Mutating a nanobody against a DUF211 domain-containing protein

A protein surface that mixes lysines with leucines and small polar residues poses a chemical problem. A binder must cover the hydrocarbon while compensating any charged or hydrogen-bonding group that it strips of water. The site studied here, on a DUF211 domain-containing protein from a Micrarchaeota archaeon, was such a surface, and the binder was a 125-residue nanobody.

Target sequence: MTTIRRLVLDVMIPLNVPSSELALKLSKLTGVDGVDLLVTEVEHRIEKAKITMEGENINLDAVRTLLDKTGASLQGVDRITCGKRVVG

Starting nanobody: QVQLVESGGGVVQPGRSLRLSCAASGSTSDINVMGWYRQAPGKQRELVASIDSLLDYINYADSVKGRFTISRDNSKNTMYLQMNSLKPEDTAVYYCYASDKIGLEPISESDVDYWGQGTQVTVSS

Modelled complex:
């Protein structure tokens, strides 16, 4: 079965949501082996981040649901890598 | 460290109901998923129901949908399984479990962090 192996996400994180806690929670998602969160822009009330996730079977719906529940906003998906091998 | 204690098992006639409880104690703040597995004699352990409190998502095995209801009381750190319309094939040892994993799918048995000791449910004529 072909699965999502890597995601690169653009996310806006409000000040009251610690980015370290968000990264840790994302790493707890089933099928995720690792999470890298890079803050790309800091504004008065939000941080913009590029989140890279890697794993054997990443469920994008679960990622979206977790972001919504924590108060972060998914702005876009810059990369999706599927299959048996991570390309790029 | 988390400890899980099940209660509510017993022997009942087909068509009757039981309510299982699983009380969690210890370092429960990292627990996101709780649920129930069961193992009948001579069979592999199978998922019955799970509840993900962070994503507000509940899963049921097809064999129990419409008959069993899982719920969780976060103020008491207790999970419940209401089992209605019990059938002989529901006879098994029921195990409470907990995990710090998160997901919209049932977690695999290998992802379980904590197991209860199990409680016997017997549905006999």
């Amino acid at each position: 079965m072909t699965t999502i192996r890597r995601l690169v996400l653009d996310v806006m994180i409000p000040l009251n949501v610690p980015s370290s806690e968000l990264a840790l929670k994302l790493s707890k998602l089933t099928g995720v082996d690792g999470v890298d969160l890079l803050v790309t822009e800091v504004e008065h009330r939000i941080e913009k981040a590029k989140i890279t996730m890697e794993g054997e079977n990443i469920n994008l719906d679960a990622v979206r649901t977790l972001l919504d529940k924590t108060g972060a906003s998914l702005q876009g998906v810059d990369r999706i890598t599927c299959g048996k091998r991570v390309v790029g | 460290q988390v400890q899980l204690v099940e209660s509510g098992g017993g022997v009942v006639q087909p068509g009757r109901s039981l309510r299982l409880s699983c009380a969690a104690s210890g370092s429960t703040s990292d627990i996101n998923v709780m649920g129930w597995y069961r193992q009948a004699p001579g069979k592999q352990r199978e998922l019955v129901a799970s509840i993900d409190s962070l994503l507000d998502y509940i899963n049921y095995a097809d064999s129990v949908k419409g008959r069993f209801t899982i719920s969780r009381d976060n103020s008491k750190n207790t999970m419940y399984l209401q089992m209605n319309s019990l059938k002989p094939e529901d006879t098994a040892v029921y195990y409470c479990y907990a995990s710090d994993k998160i997901g919209l799918e049932p977690i695999s048995e290998s992802d379980v962090d904590y197991w209860g000791q199990g409680t016997q449910v017997t549905v006999s004529s």

Residues are numbered sequentially along each chain, not by an antibody convention. All structures and effects on binding were computed, and none was measured.

The target's helices presented Lys25, Lys28, Ala62, Thr65, Leu66 and Lys69, and its loops presented Leu29, Thr30, Gly31, Asn57 and Asn59. The nanobody approached with two hypervariable loops, CDR2 (including positions 54 to 57) and CDR3 (including 100 to 111). Every mutation was made in the nanobody, and each mutant was compared with the baseline, the best design up to that point.

1. The p.Ile102Arg mutant was predicted to bind far less avidly than the baseline. In CDR3, Ile102 had rested against target Lys28 and Leu29 while its backbone hydrogen-bonded to those of Lys28 and Thr30. With arginine, no reliable complex emerged. The mutation probably removed a hydrophobic anchor and put a positive charge beside a lysine.

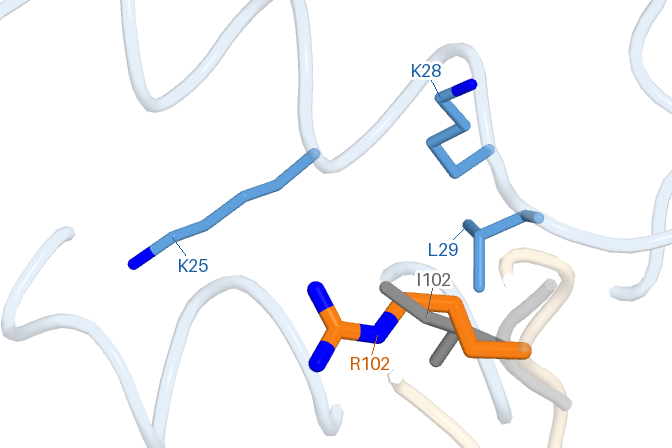
The p.Ile102Arg mutation near target Lys25, Lys28 and Leu29, with the old side chain gray, the new one orange and target residues blue. Each close-up shows one of several predicted models, with close polar atoms joined by dashes; some don't hold up in repeat predictions, and the text doesn't count them.

2. Predicted binding by p.Leu55Asp trailed the baseline by a wide margin. Leu55, in CDR2, had lain against target Thr65 and Leu66, whereas the aspartate mutant could not be placed with confidence. A carboxylate is costly to dehydrate, and this largely nonpolar patch presumably offered little in return.

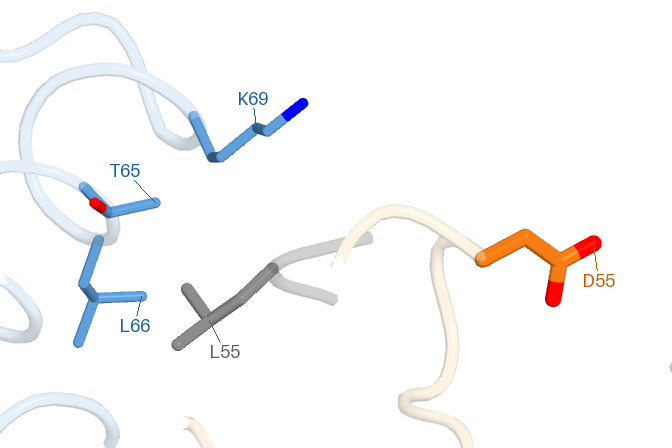
The p.Leu55Asp mutant laid onto the earlier design's pose, with target Thr65, Leu66 and Lys69.

3. The p.Tyr57Asp mutation was a winner for predicted binding, and this mutant became the baseline. Neither residue at this CDR2 position touched the target consistently, so contacts did not explain the gain. Added negative charge may have suited the lysine-rich site from a distance.

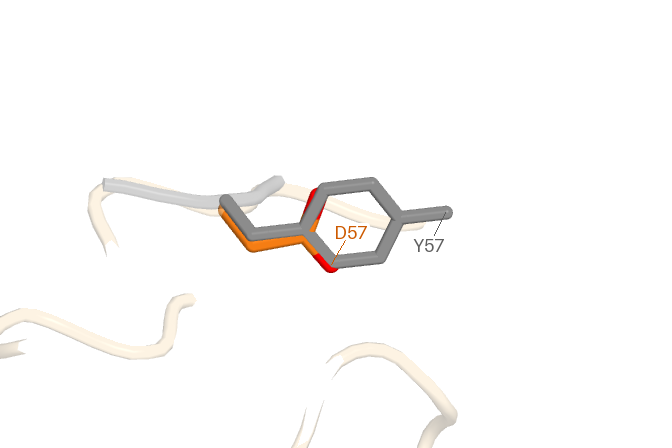
The p.Tyr57Asp mutation, with no target residue close enough to be drawn.

4. With p.Asp100Pro in place, modelled binding was much weaker than for the baseline. Asp100 in CDR3 had formed a salt bridge with target Lys28, and the mutant had no dependable binding mode. Proline lacks the charge and also restricts the backbone, so either effect could have been responsible.

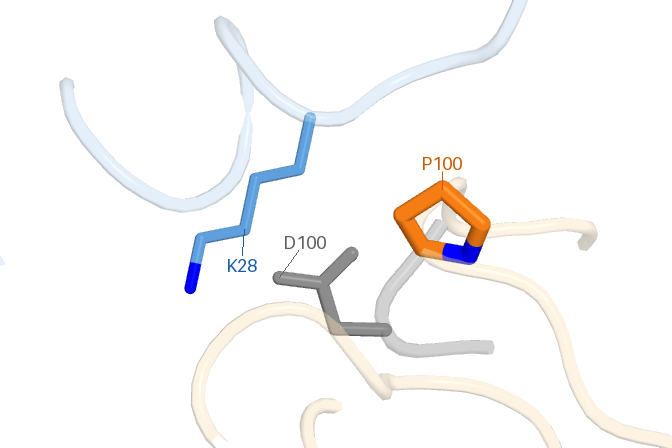
The p.Asp100Pro mutation beside target Lys28.

5. Benchmarked against the baseline, p.Asp111Thr ranked far lower for predicted binding. Asp111 had only grazed target Thr30, yet threonine left the whole docking uncertain. So slight a contact could not account for this. The aspartate may have supported the shape of CDR3 or the overall charge balance.

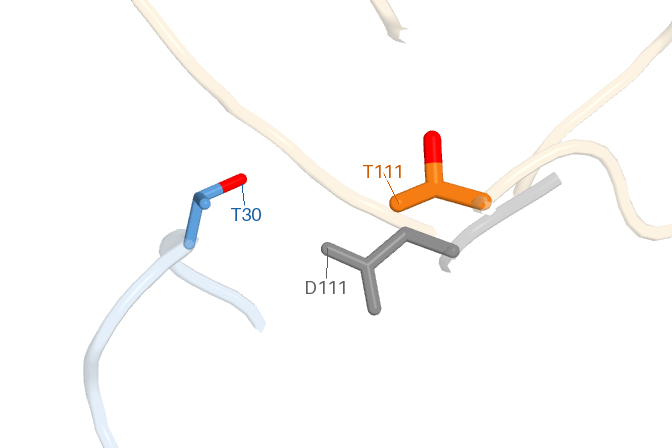
The p.Asp111Thr mutation beside target Thr30.

6. The p.Leu55Phe mutant was expected to bind much less avidly than the baseline. No credible arrangement replaced the leucine's fit against target Thr65 and Leu66. Because phenylalanine is also hydrophobic, shape seemed to matter as well as polarity: a broad, rigid ring may not fit where a branched chain did.

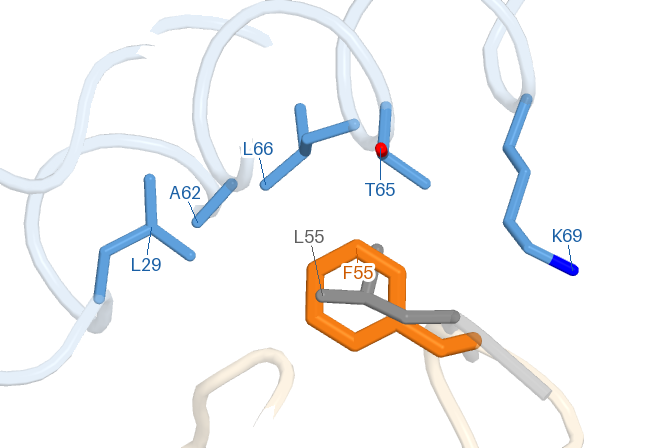
The p.Leu55Phe mutation among target Leu29, Ala62, Thr65, Leu66 and Lys69.

7. Computed binding by the mutant combining p.Leu55Tyr and p.Ile107Val fell far behind the baseline. Leu55 had covered target Thr65 and Leu66, and Ile107 in CDR3 had brushed Thr30; the mutant's position on the target was unresolved. The phenylalanine result made the ring at 55 the likelier cause, although the valine was not tested alone.

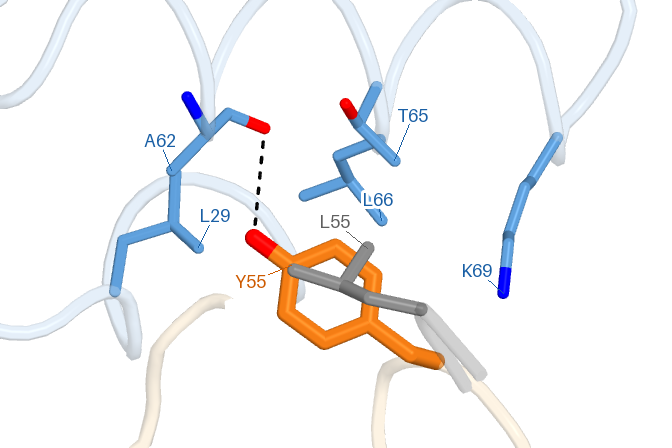
The p.Leu55Tyr mutation among target Leu29, Ala62, Thr65, Leu66 and Lys69.

8. Together, p.Leu55Asn and p.Leu104Pro were a loser for predicted binding. The nanobody shifted, and Asn55 only skimmed target Thr65 and Lys69, while binder Leu54 gained contact with Leu29, Ala62 and Thr65. In CDR3, Leu104 had touched target Asp61 and Ala62; Pro104 met Asn59 and Ala62 and made a backbone hydrogen bond to Thr30. The binder lost the salt bridge from Asp56 to Lys69 and the backbone pairing of Ile102 with Thr30. The new contacts apparently did not repay these losses, but neither mutation could be blamed alone.

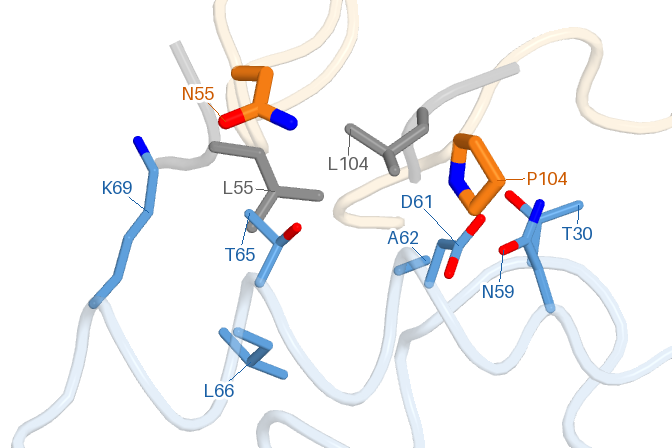
The p.Leu55Asn and p.Leu104Pro mutations with target Thr30, Asn59, Asp61, Ala62, Thr65, Leu66 and Lys69.

9. With p.Leu54Glu in place, predicted binding was stronger, and the mutation joined p.Tyr57Asp in the baseline. Leu54 in CDR2 had contacted target Leu66. Glu54 instead lay along Lys25 and formed a salt bridge with it. Glutamate suits a lysine because its methylenes can meet the lysine's hydrocarbon stem while its carboxylate pairs with the amine. Position 54 thus appeared to face a more polar environment than its neighbour, 55.

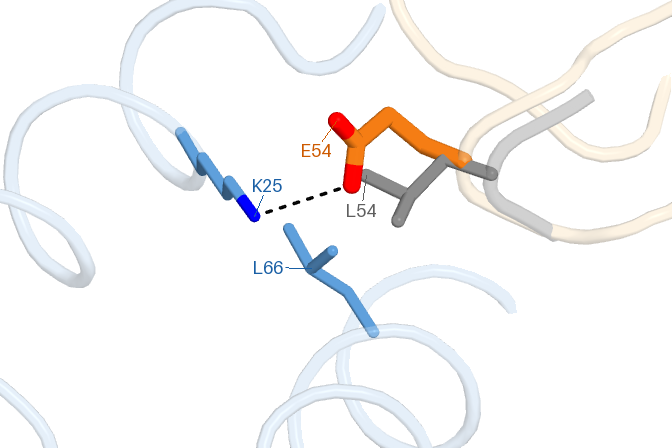
The p.Leu54Glu mutation near target Lys25 and Leu66.

10. Against this baseline, p.Leu104Tyr ranked lower for computed binding. Tyrosine kept the leucine's contacts with target Asp61 and Ala62, reached Thr65 and hydrogen-bonded to it. The extra contacts therefore did not explain the outcome. An exposed hydrogen bond often gains little, since it merely replaces one to water.

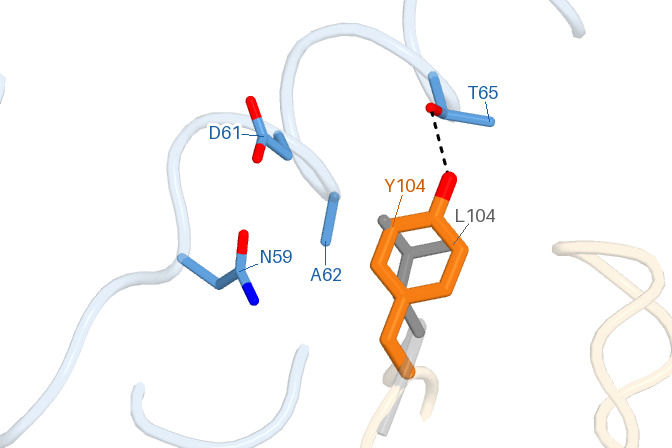
The p.Leu104Tyr mutation near target Asn59, Asp61, Ala62 and Thr65.

11. The mutant carrying p.Glu105Arg and p.Ile107Phe was predicted to bind more avidly than the baseline, and both CDR3 mutations were carried forward. Glu105 had hydrogen-bonded to target Asn59, and Arg105 did so through a backbone bond. Where Ile107 had brushed Thr30, Phe107 settled against it. Binder Lys101 and Pro106 also came onto Thr30, the proline adding a backbone hydrogen bond. Meanwhile, Leu104 left target Asp61 and Ala62, and Glu54 lost its close fit along Lys25 but kept the salt bridge. Closer enclosure of Thr30 plausibly produced the gain, though the credit could not be divided between the mutations.

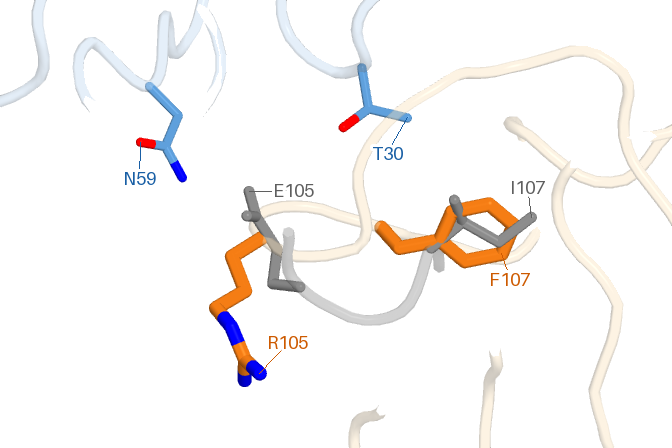
The p.Glu105Arg and p.Ile107Phe mutations near target Thr30 and Asn59.

12. Predicted binding by the mutant with p.Leu104Ser and p.Pro106Leu lagged far behind the new baseline. Leu104 had by then only a marginal contact with target Thr30, and serine made no lasting contact. Pro106 had touched Thr30 and Asn57 and hydrogen-bonded to Thr30; Leu106 met Asn57 and Asn59 instead. Binder Arg105 lost its bond to Asn59, and Asp111 its contact with Thr30. The proline ring may have held the loop around Thr30, although the serine could also have contributed.

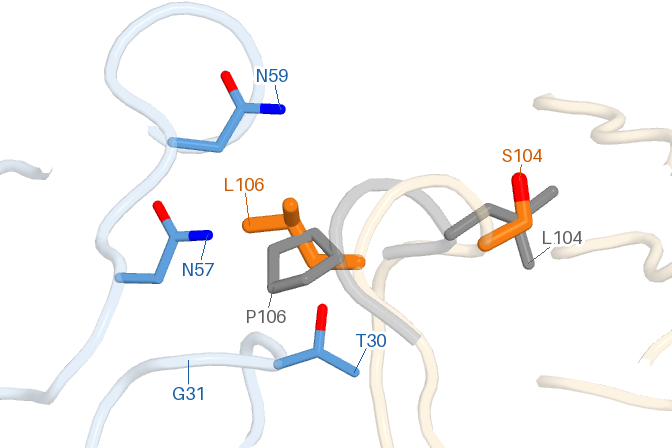
The p.Leu104Ser and p.Pro106Leu mutations near target Thr30, Gly31, Asn57 and Asn59.

13. The pairing of p.Ile102Pro and p.Asp111Gln was a heavy loser for predicted binding, and it gave no trustworthy complex. In the baseline, Ile102 nestled among target Lys25, Lys28, Leu29 and Leu66 and paired with the backbone of Lys28 and Thr30, while Asp111 touched Thr30. Proline has no amide hydrogen to donate, which could have broken that pairing. Both positions had been sensitive when mutated singly, however, so either change might have sufficed.

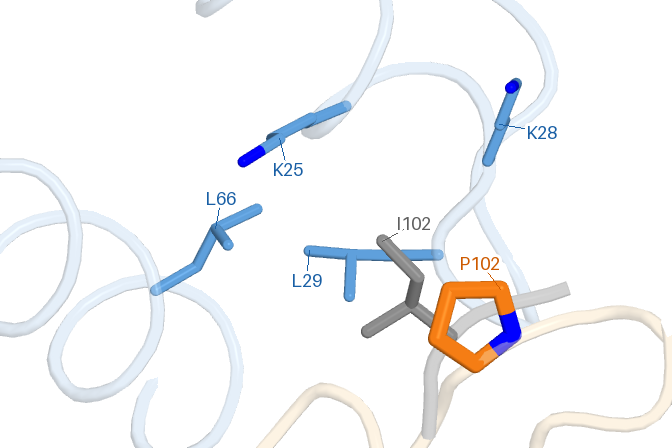
The p.Ile102Pro mutation among target Lys25, Lys28, Leu29 and Leu66.

14. With p.Glu54Asp and p.Pro106Leu in place, modelled binding was far weaker. Glu54 had bridged to target Lys25 and Pro106 had engaged Thr30 and Asn57, but the mutant could not be docked reliably. Aspartate keeps the charge with less reach. The same proline replacement appeared in mutant 12, so the shorter acid was not necessarily at fault.

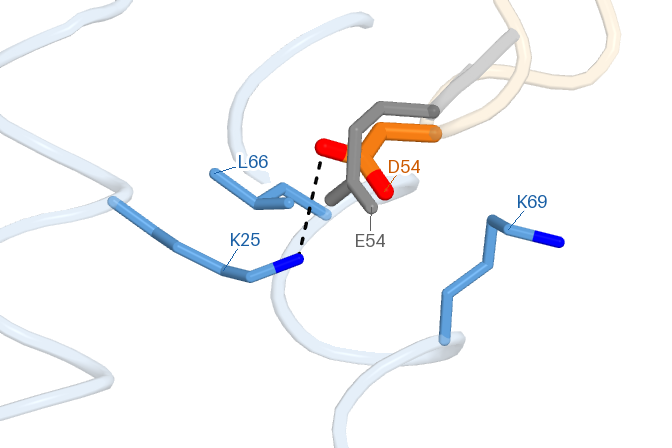
The p.Glu54Asp mutation near target Lys25, Leu66 and Lys69.

15. Compared with the baseline, the mutant bearing p.Glu54Tyr and p.Ile102Thr ranked far lower for predicted binding. Its placement was too uncertain to assign contacts. Tyrosine could not reproduce the salt bridge to target Lys25, and threonine, though β-branched like isoleucine, offered less hydrocarbon to Leu29 and Leu66. Either loss, or both, may have mattered.

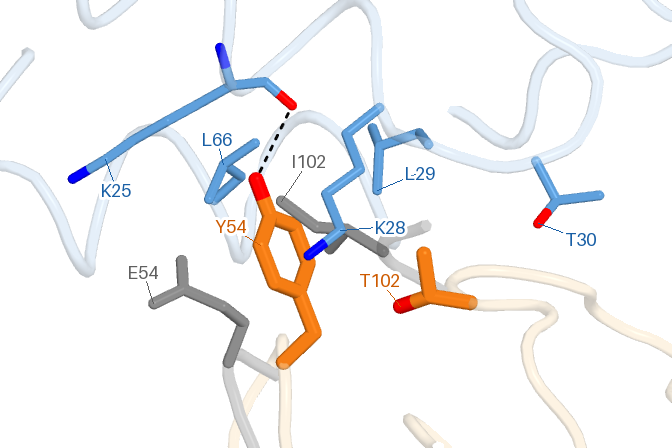
The p.Glu54Tyr and p.Ile102Thr mutations near target Lys25, Lys28, Leu29, Thr30 and Leu66.

16. The mutant combining p.Glu54Leu and p.Pro106Glu was expected to bind far less avidly than the baseline. It gave up the salt bridge to target Lys25 and the proline against Thr30 and Asn57, and no convincing complex resulted. Earlier baselines had docked with leucine at 54, which cast suspicion on the change at 106 without isolating it.

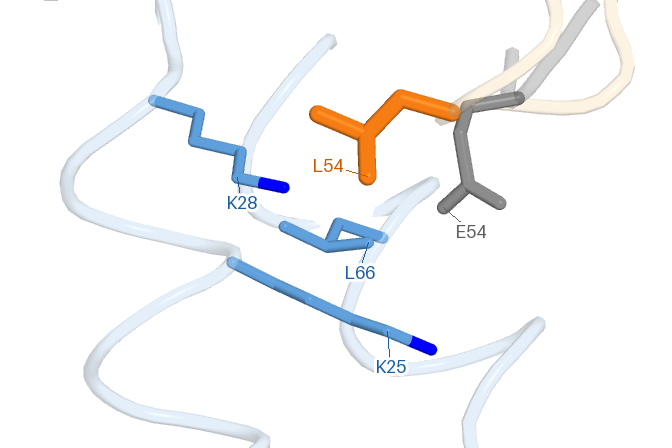
The p.Glu54Leu mutation near target Lys25, Lys28 and Leu66.

The best design was therefore mutant 11, which carried p.Leu54Glu, p.Tyr57Asp, p.Glu105Arg and p.Ile107Phe. It was predicted to bind far better than the starting nanobody, through a confidently modelled interface.

Final nanobody: QVQLVESGGGVVQPGRSLRLSCAASGSTSDINVMGWYRQAPGKQRELVASIDSELDDINYADSVKGRFTISRDNSKNTMYLQMNSLKPEDTAVYYCYASDKIGLRPFSESDVDYWGQGTQVTVSS

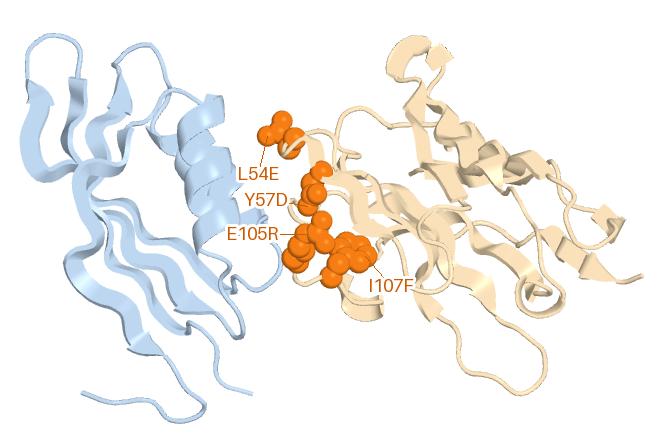
The final complex, with the target pale blue, the nanobody pale orange and side chains that differ from the start as orange spheres.

For this target, the predictions favored an aliphatic core flanked by acids. Binder Leu55 covered target Ala62, Thr65 and Leu66, while Ile102 lay among Lys25, Lys28, Leu29 and Leu66 with its backbone paired to the target's loop. At the edge, binder Glu54 and Asp56 met Lys25 and Lys69. Aspartate was also preferred at binder positions 57, 100 and 111, although Asp57 made no steady contact and the salt bridge from Asp100 was absent from the final interface. Target Thr30 was best enclosed by CDR3, with Lys101, Pro106, Phe107 and Asp111 against it, backbone hydrogen bonds from Ile102, Gly103 and Pro106, and Arg105 bonded to nearby Asn59.

The predictions argued against charged, polar or aromatic replacements for Leu55, any of the tested replacements for Ile102, and tyrosine at 104. They also favored keeping Pro106, although it was only ever changed alongside another residue.